Side-chain choices for a minibinder against a Streptomyces DUF222 protein

A tryptophan near the N terminus marks one end of the binding site on the target, a DUF222 domain-containing protein from Streptomyces. From there the site runs along a helix, past glutamines and aliphatic side chains, to a cluster of aspartates, with another helix alongside. Nothing was measured in an assay: the structures and all effects on binding were computed.

Target sequence: MAWIQAQQVGLLADIEADALDARPDGMGWADYDWDFACEDVACALKLSGNTAAERLAVATALEGRFPTTVGLLERGEICYLQAKAVTEVTGTLDPEAAGRVEAMVLPKMPGQSVGQTRRALNRRC

Starting binder, 65 residues: SIEDIIRRIREGFRVVDKSGLSEQSKELLKALVILNLLEEDGVEDYKDEVEELIKEARRSRRKRR

The binder began with its second helix across the middle of the site and its third reaching from target Trp3 to Asp14. At each step, a script introduced binder mutations into the running best, initially the starting design.

1. Ser25Tyr + Ile54Met changed a helix 2 serine that hydrogen-bonded to target Asp18 and a helix 3 isoleucine lying against target Gln7 and Leu11. Predicted affinity was lower, and the starting design stayed. Tyr25 spread over target Ile15, Asp18, Ala19 and Ala22 and hydrogen-bonded to Asp40, but nearby binder residues lost contacts and Met54 found no stable partner. Either crowding by the ring or the lost helix 3 packing could have been responsible.

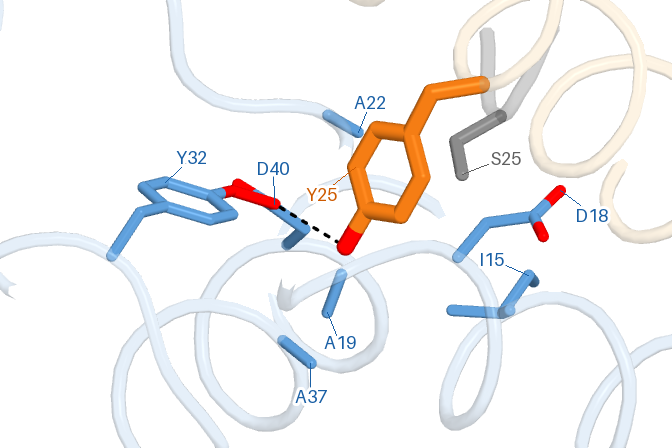
Ser25Tyr, with the old side chain in gray, the new one in orange, and target residues including Ile15, Asp18 and Asp40 in blue. Here and below, any dashes link polar atoms that lie close in one sampled model; the text goes by what most predictions agree on, which may be fewer bonds.

2. Leu32Glu + Arg62Gln replaced a helix 2 leucine nestled among target Gln8, Leu11 and Leu12, and a helix 3 arginine with no lasting contact. The pair was computed to be unfavorable and was dropped. Glu32 formed a salt bridge with target Arg55 and a hydrogen bond to Gln8, which probably did not repay the cost of placing a carboxylate among leucines.

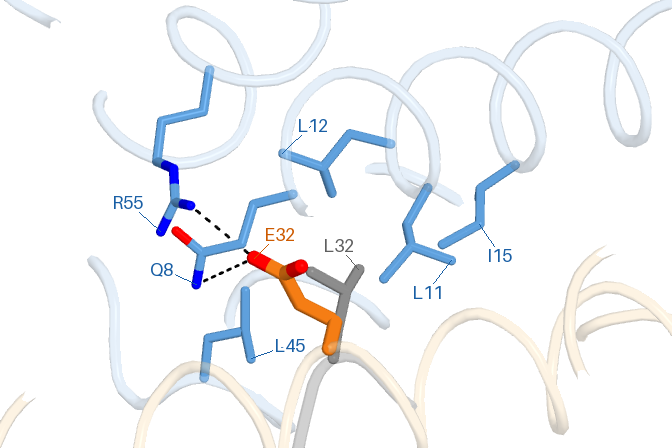
Leu32Glu with target Gln8, Leu11, Leu12, Leu45 and Arg55.

3. Asn36Gln + Arg61Leu lengthened a helix 2 amide that hydrogen-bonded to target Gln8 and replaced an unengaged helix 3 arginine. Predicted affinity was higher, making this the running best. Gln36 rested on target Leu45 and hydrogen-bonded to its backbone, binder Glu39 gained a bond to target Gln5, and Leu61 only grazed target Asp18. Glutamine's extra reach was a plausible cause, although neither mutation was tested alone.

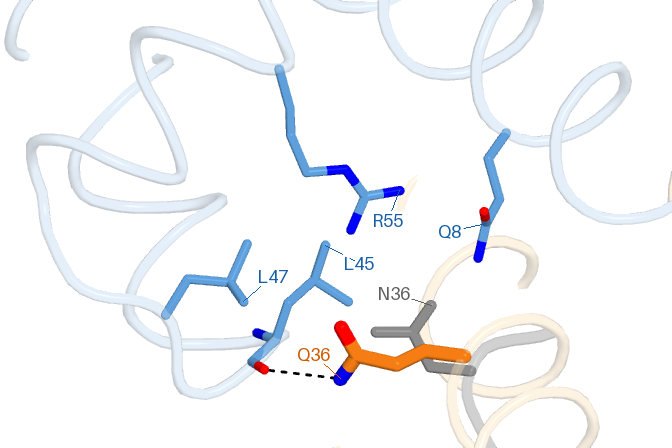
Asn36Gln with target Gln8, Leu45, Leu47 and Arg55.

4. Val15Leu + Leu28Tyr enlarged a helix 1 valine touching target Cys43 and Ala44 and a helix 2 leucine touching target Leu11, Asp14 and Ile15. The mutations were expected to reduce affinity and were not kept. Leu15 lost target Cys43, while Tyr28 found no new partners, suggesting that the added bulk fitted poorly.

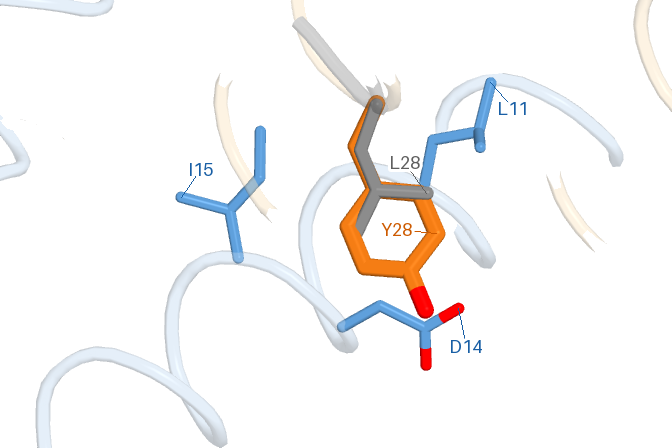
Leu28Tyr beside target Leu11, Asp14 and Ile15.

5. Leu28Ile + Arg58Lys altered that same leucine and a helix 3 arginine that lay on target Leu11 and formed a salt bridge with Asp14. Predicted affinity was about the same, so the running best stood. Ile28 still met target Leu11 and Ile15, and Lys58 preserved the bridge. The packing each gave up appeared dispensable.

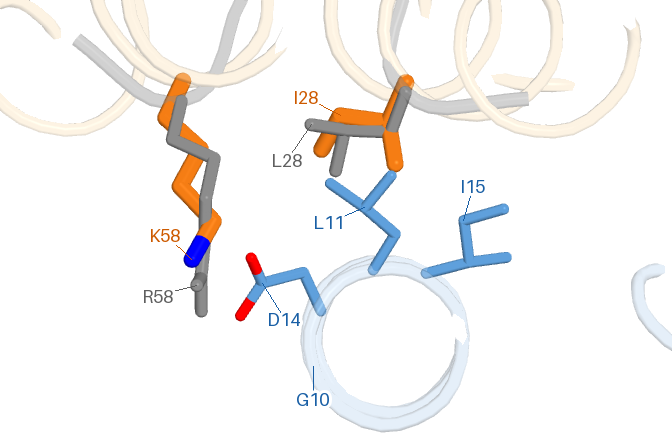
Leu28Ile + Arg58Lys with target Gly10, Leu11, Asp14 and Ile15.

6. Glu39Lys + Arg58Lys repeated the lysine swap and reversed the charge of a helix 2 glutamate that touched target Ile4 and hydrogen-bonded to Gln5 and Gln8. This combination was computed to be unfavorable and was discarded. Lys39 lost both bonds and brought positive charge near target Arg55, while Lys58 only skimmed target Leu11 and Asp14. Since Arg58Lys had been tolerated in step 5, the charge reversal was the likelier cause.

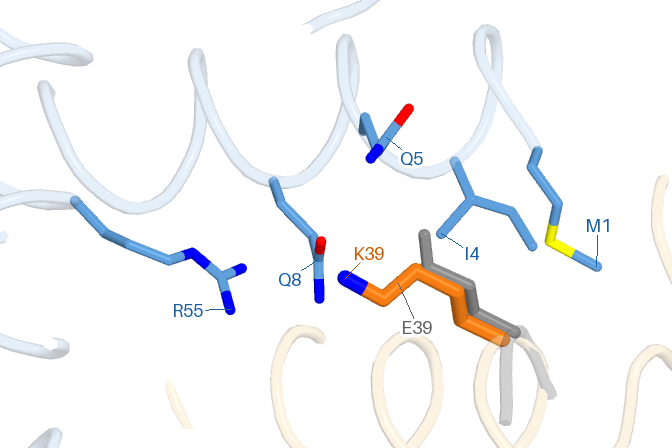
Glu39Lys with target Met1, Ile4, Gln5, Gln8 and Arg55.

7. Leu21Arg + Leu32Val changed a loop leucine resting on target Phe36, Ala37 and Asp40, and shortened the leucine beside target Gln8, Leu11 and Leu12. Predicted affinity was much lower, and the running best held. Arg21 formed a salt bridge with target Asp40 but left Phe36 and Ala37, while Val32 traded target Gln8 for Leu45. Binder Gln36 also lost its backbone bond. The new ion pairing apparently could not offset these losses.

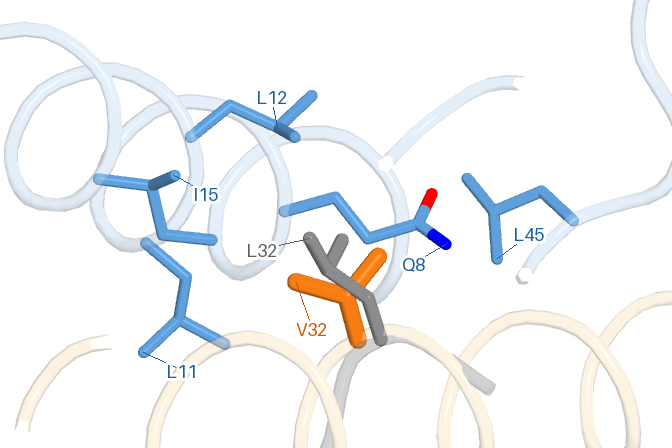
Leu32Val with target Gln8, Leu11, Leu12 and Leu45.

8. Leu21Val + Lys47Ile shortened the same loop leucine and replaced a helix 3 lysine lying against target Trp3. Expected to reduce affinity, the pair was set aside. Val21 retained only target Asp40, bonding to it through the binder backbone, and Ile47 left the tryptophan and just brushed target Met1. Both branched side chains may have been too short for the original surfaces.

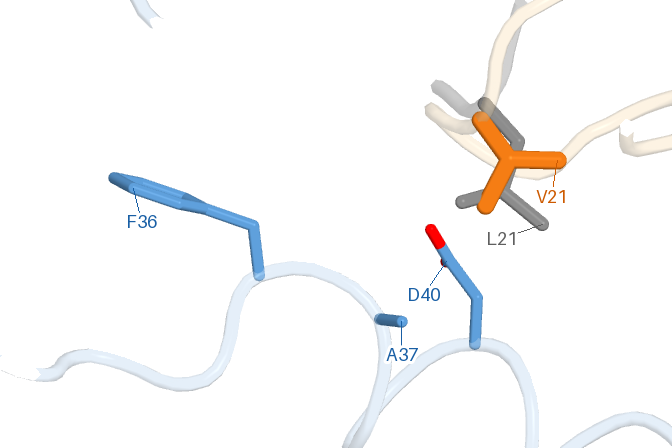
Leu21Val near target Phe36, Ala37 and Asp40.

9. Gln36Ile + Glu39Asn replaced the residues that hydrogen-bonded to the target's Leu45 backbone and to its Gln5 and Gln8. The result was computed to be strongly unfavorable and was not carried forward. Ile36 still touched target Leu45, and Asn39 target Ile4, but those hydrogen bonds vanished. An isoleucine side chain cannot form them, and asparagine probably lacked the reach.

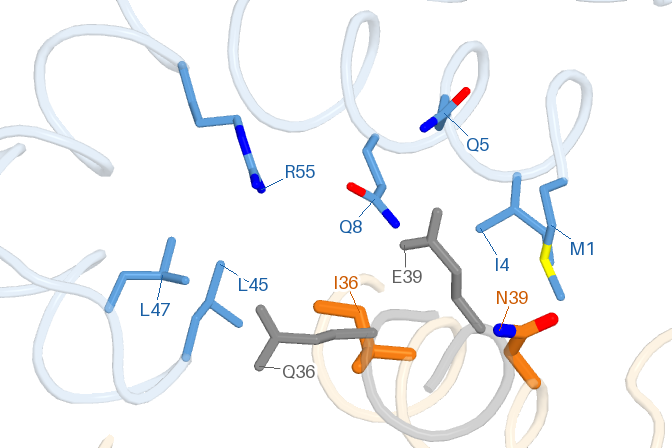
Gln36Ile + Glu39Asn with target Ile4, Gln5, Gln8 and Leu45.

10. Leu21Phe + Gln36Arg exchanged the loop leucine on target Phe36, Ala37 and Asp40 and the glutamine bonded to target Leu45. Predicted affinity was far lower, so neither was kept. Phe21 reached target Ile15 and Val41, while binder Leu29 lost its own contact with that valine. Arg36 lay on target Leu45 and Leu47, without the backbone bond and close to Arg55. Competition for space and charge repulsion may both have contributed.

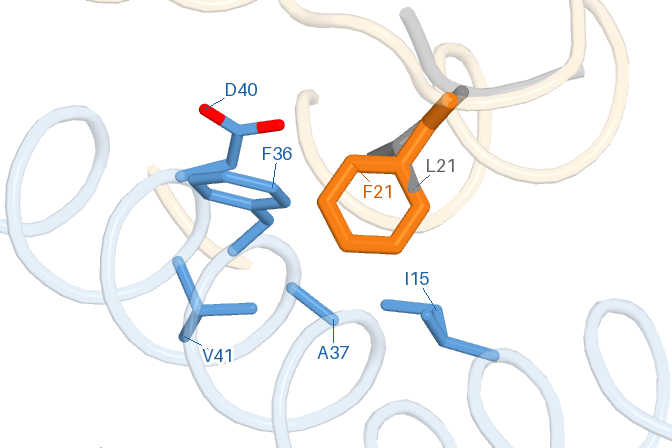
Leu21Phe with target Ile15, Phe36, Ala37, Asp40 and Val41.

11. Leu35Val + Leu38Ile changed two helix 2 leucines, the first against target Ile4, Gln7 and Gln8 and the second scarcely reaching Ile4. Computed affinity hardly moved, and the running best remained. Val35 gave up target Gln7, while Ile38 settled onto target Ile4, so small packing changes may have cancelled.

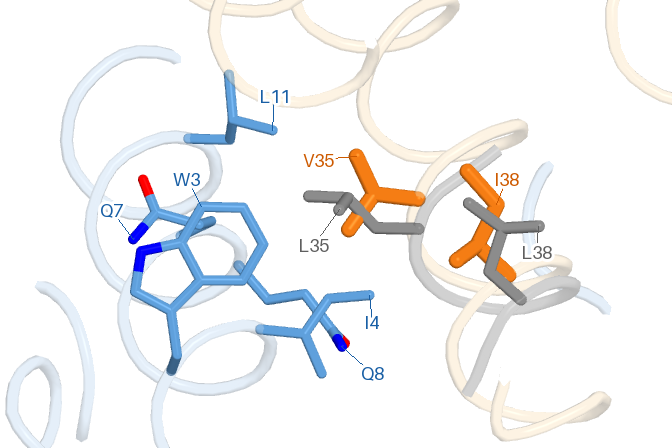
Leu35Val + Leu38Ile with target Trp3, Ile4, Gln7 and Gln8.

12. Leu29Phe + Ala31Val enlarged a helix 2 leucine seated among target Ile15, Val41 and Ala44, and an alanine in slight contact with target Leu11. The pair was expected to reduce affinity sharply and was dropped. Phe29 added target Asp40 and Val31 pressed on target Leu11, but binder Val15 and Leu28 lost packing and binder Gln36 lost its backbone bond. Extra volume here probably shifted the binder's seating.

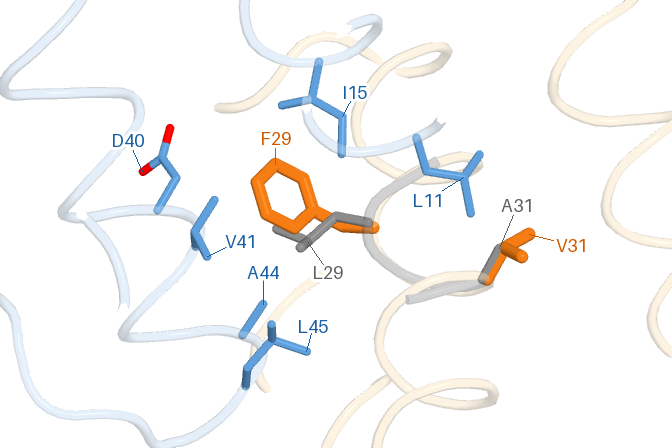
Leu29Phe + Ala31Val with target Leu11, Ile15, Asp40, Val41 and Ala44.

13. Glu52Ala + Ile54Val trimmed two helix 3 residues, a glutamate with no persistent contact and the isoleucine on target Gln7 and Leu11. This was computed to be favorable and became the running best. Val54 kept both partners, and Ala52 stayed off the target. Binder Glu51 now reached target Gln7, and binder Arg58 hydrogen-bonded to the backbone of target Gly10. Valine may have allowed a closer approach, or losing a negative charge may have suited this acidic target.

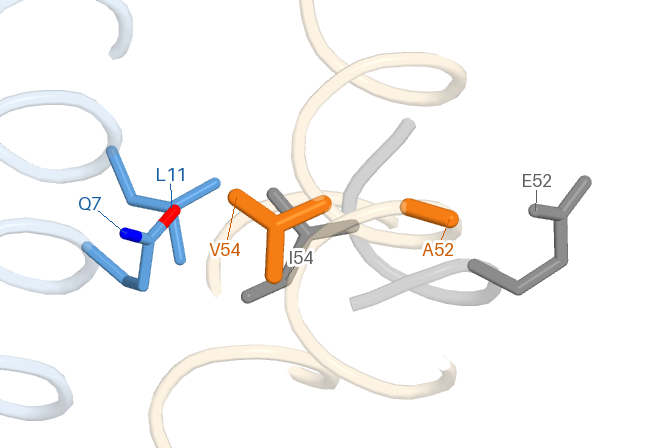
Glu52Ala + Ile54Val with target Gln7 and Leu11.

14. Gln36Val + Lys55Tyr replaced the glutamine bonded to target Leu45 and a helix 3 lysine that grazed target Glu74. Predicted affinity was lower, leaving the running best in place. Val36 touched target Leu45 without bonding to it, and Tyr55 made no stable contact. As in steps 9 and 10, packing alone seemed a poor substitute for the amide.

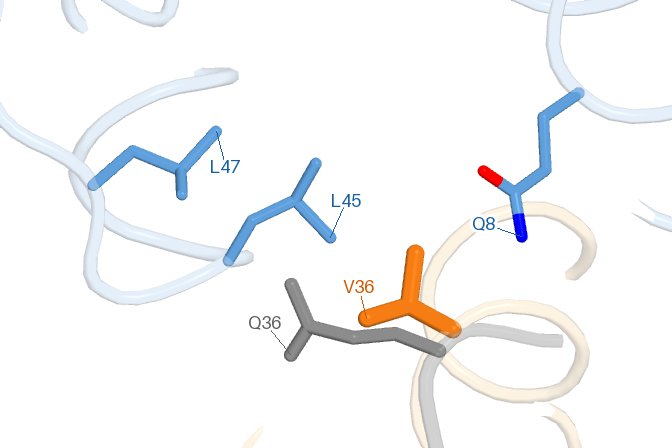
Gln36Val with target Gln8, Leu45 and Leu47.

15. Ser25Lys + Arg65Lys changed the serine bonded to target Asp18 and the terminal arginine, which formed salt bridges with target Asp18 and Asp21. The design was computed to be highly unfavorable and was discarded. Lys25 paired with target Asp18, but Lys65 kept only Asp21, and binder Gly20 and Ser22 lost their bonds to target Asp40 and Asp18, respectively. Together with step 1, this suggested that large residues at position 25 disturbed the adjoining loop.

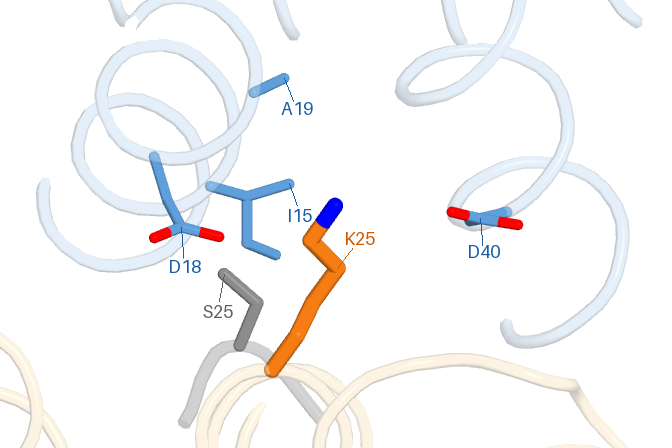
Ser25Lys with target Ile15, Asp18, Ala19 and Asp40.

16. Leu28Ala + Lys47Arg cut back the leucine on target Leu11, Asp14 and Ile15 and exchanged the lysine on target Trp3. The pair was expected to enhance affinity greatly, giving a new running best. Ala28 touched only target Ile15, and Arg47 stayed on the tryptophan. Binder Leu61 now lay against target Ile15 and Asp18, and binder Arg64 reached that aspartate too. Alanine may have made room for helix 3, and arginine's flat guanidinium group can suit an indole ring, but their contributions were not separated.

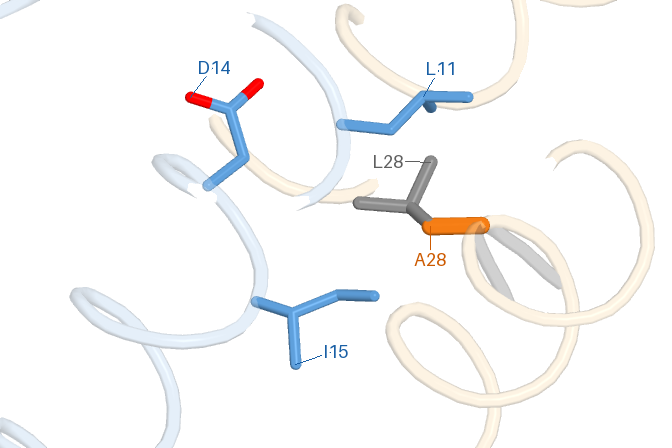
Leu28Ala beside target Leu11, Asp14 and Ile15.

17. Leu38Lys + Leu61Gln replaced one leucine at the fringe of target Met1 and Ile4 and another lying across target Asp14, Ile15 and Asp18. Predicted affinity was much lower, and the running best stood. Lys38 remained peripheral, Gln61 retained only target Asp14, and binder Arg62 lost its salt bridge to that residue. The loss of nonpolar cover over target Ile15 offered a likely, though unisolated, explanation.

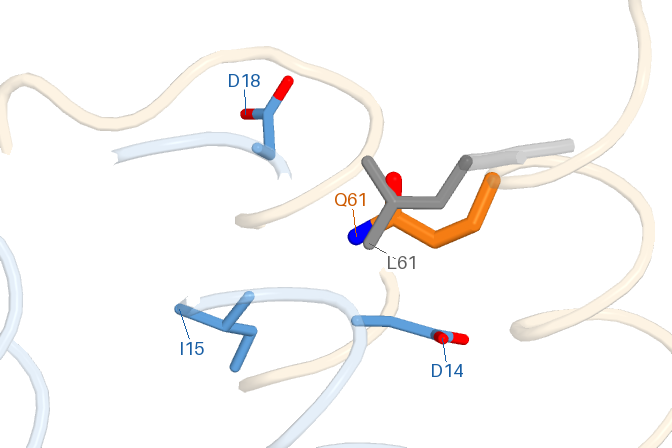
Leu61Gln with target Asp14, Ile15 and Asp18.

18. Glu39Arg + Arg58Glu reversed two charges. The glutamate had bonded to target Gln5 and Gln8, while the arginine had lain on target Gly10 and Leu11 and paired with Asp14 and Glu63. The swap was computed to be unfavorable and was not adopted. Arg39 kept a bond to target Gln8 but approached Arg55, and Glu58 faced target Asp14 with both salt bridges gone. Like charges probably repelled at each position.

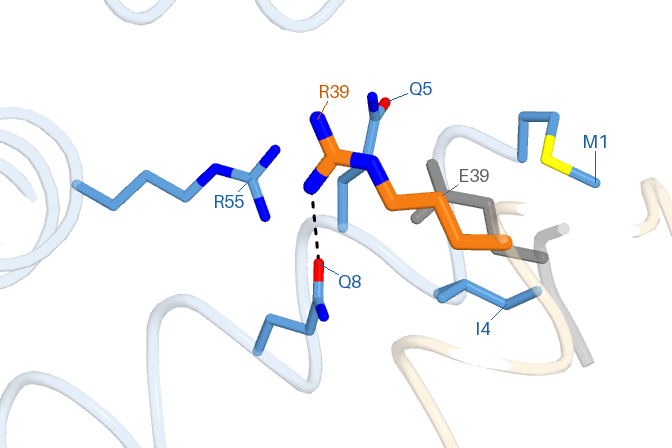
Glu39Arg with target Met1, Gln5, Gln8 and Arg55.

The best design overall came from step 16, with much higher predicted affinity than the start and a confidently modelled interface. It carried Leu28Ala + Asn36Gln + Lys47Arg + Glu52Ala + Ile54Val + Arg61Leu.

Final binder sequence: SIEDIIRRIREGFRVVDKSGLSEQSKEALKALVILQLLEEDGVEDYRDEVEALVKEARRSLRKRR

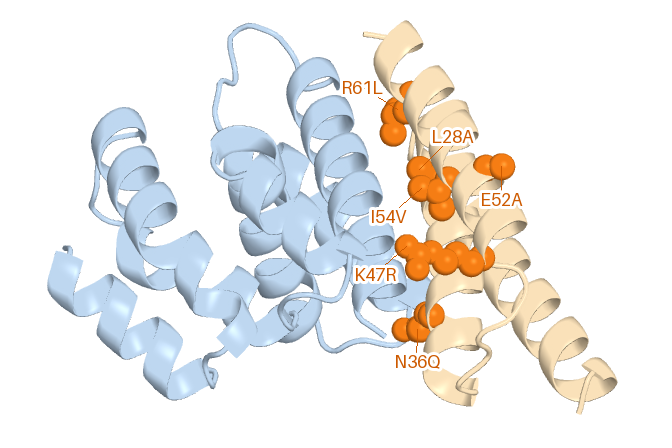
The whole final complex, with the target in pale blue, the binder in pale orange, and side chains that differ from the start as orange spheres.

Because mutations came in pairs, the preferences of single positions remained inferences. At the center, the predictions favored binder leucines at 29 and 32 against the patch formed by target Leu11, Leu12, Ile15, Val41, Ala44 and Leu45. Around them they favored leucines at binder positions 21 and 61 and compact side chains in Ser25, Ala28, Ala31 and Val54. Positions 35 and 38 tolerated a modest aliphatic exchange.

Among polar contacts, the predictions favored binder Gln36 for the backbone of target Leu45, binder Glu39 for target Gln5 and Gln8, and a long basic side chain at 47 against target Trp3. Binder arginines at 58, 62, 64 and 65 complemented target Asp14, Asp18 and Asp21. The predictions argued against aromatic bulk at binder positions 21, 25, 28 and 29, charged or polar replacements at 21, 32 and 61, positive charge near target Arg55, and negative charge near target Asp14.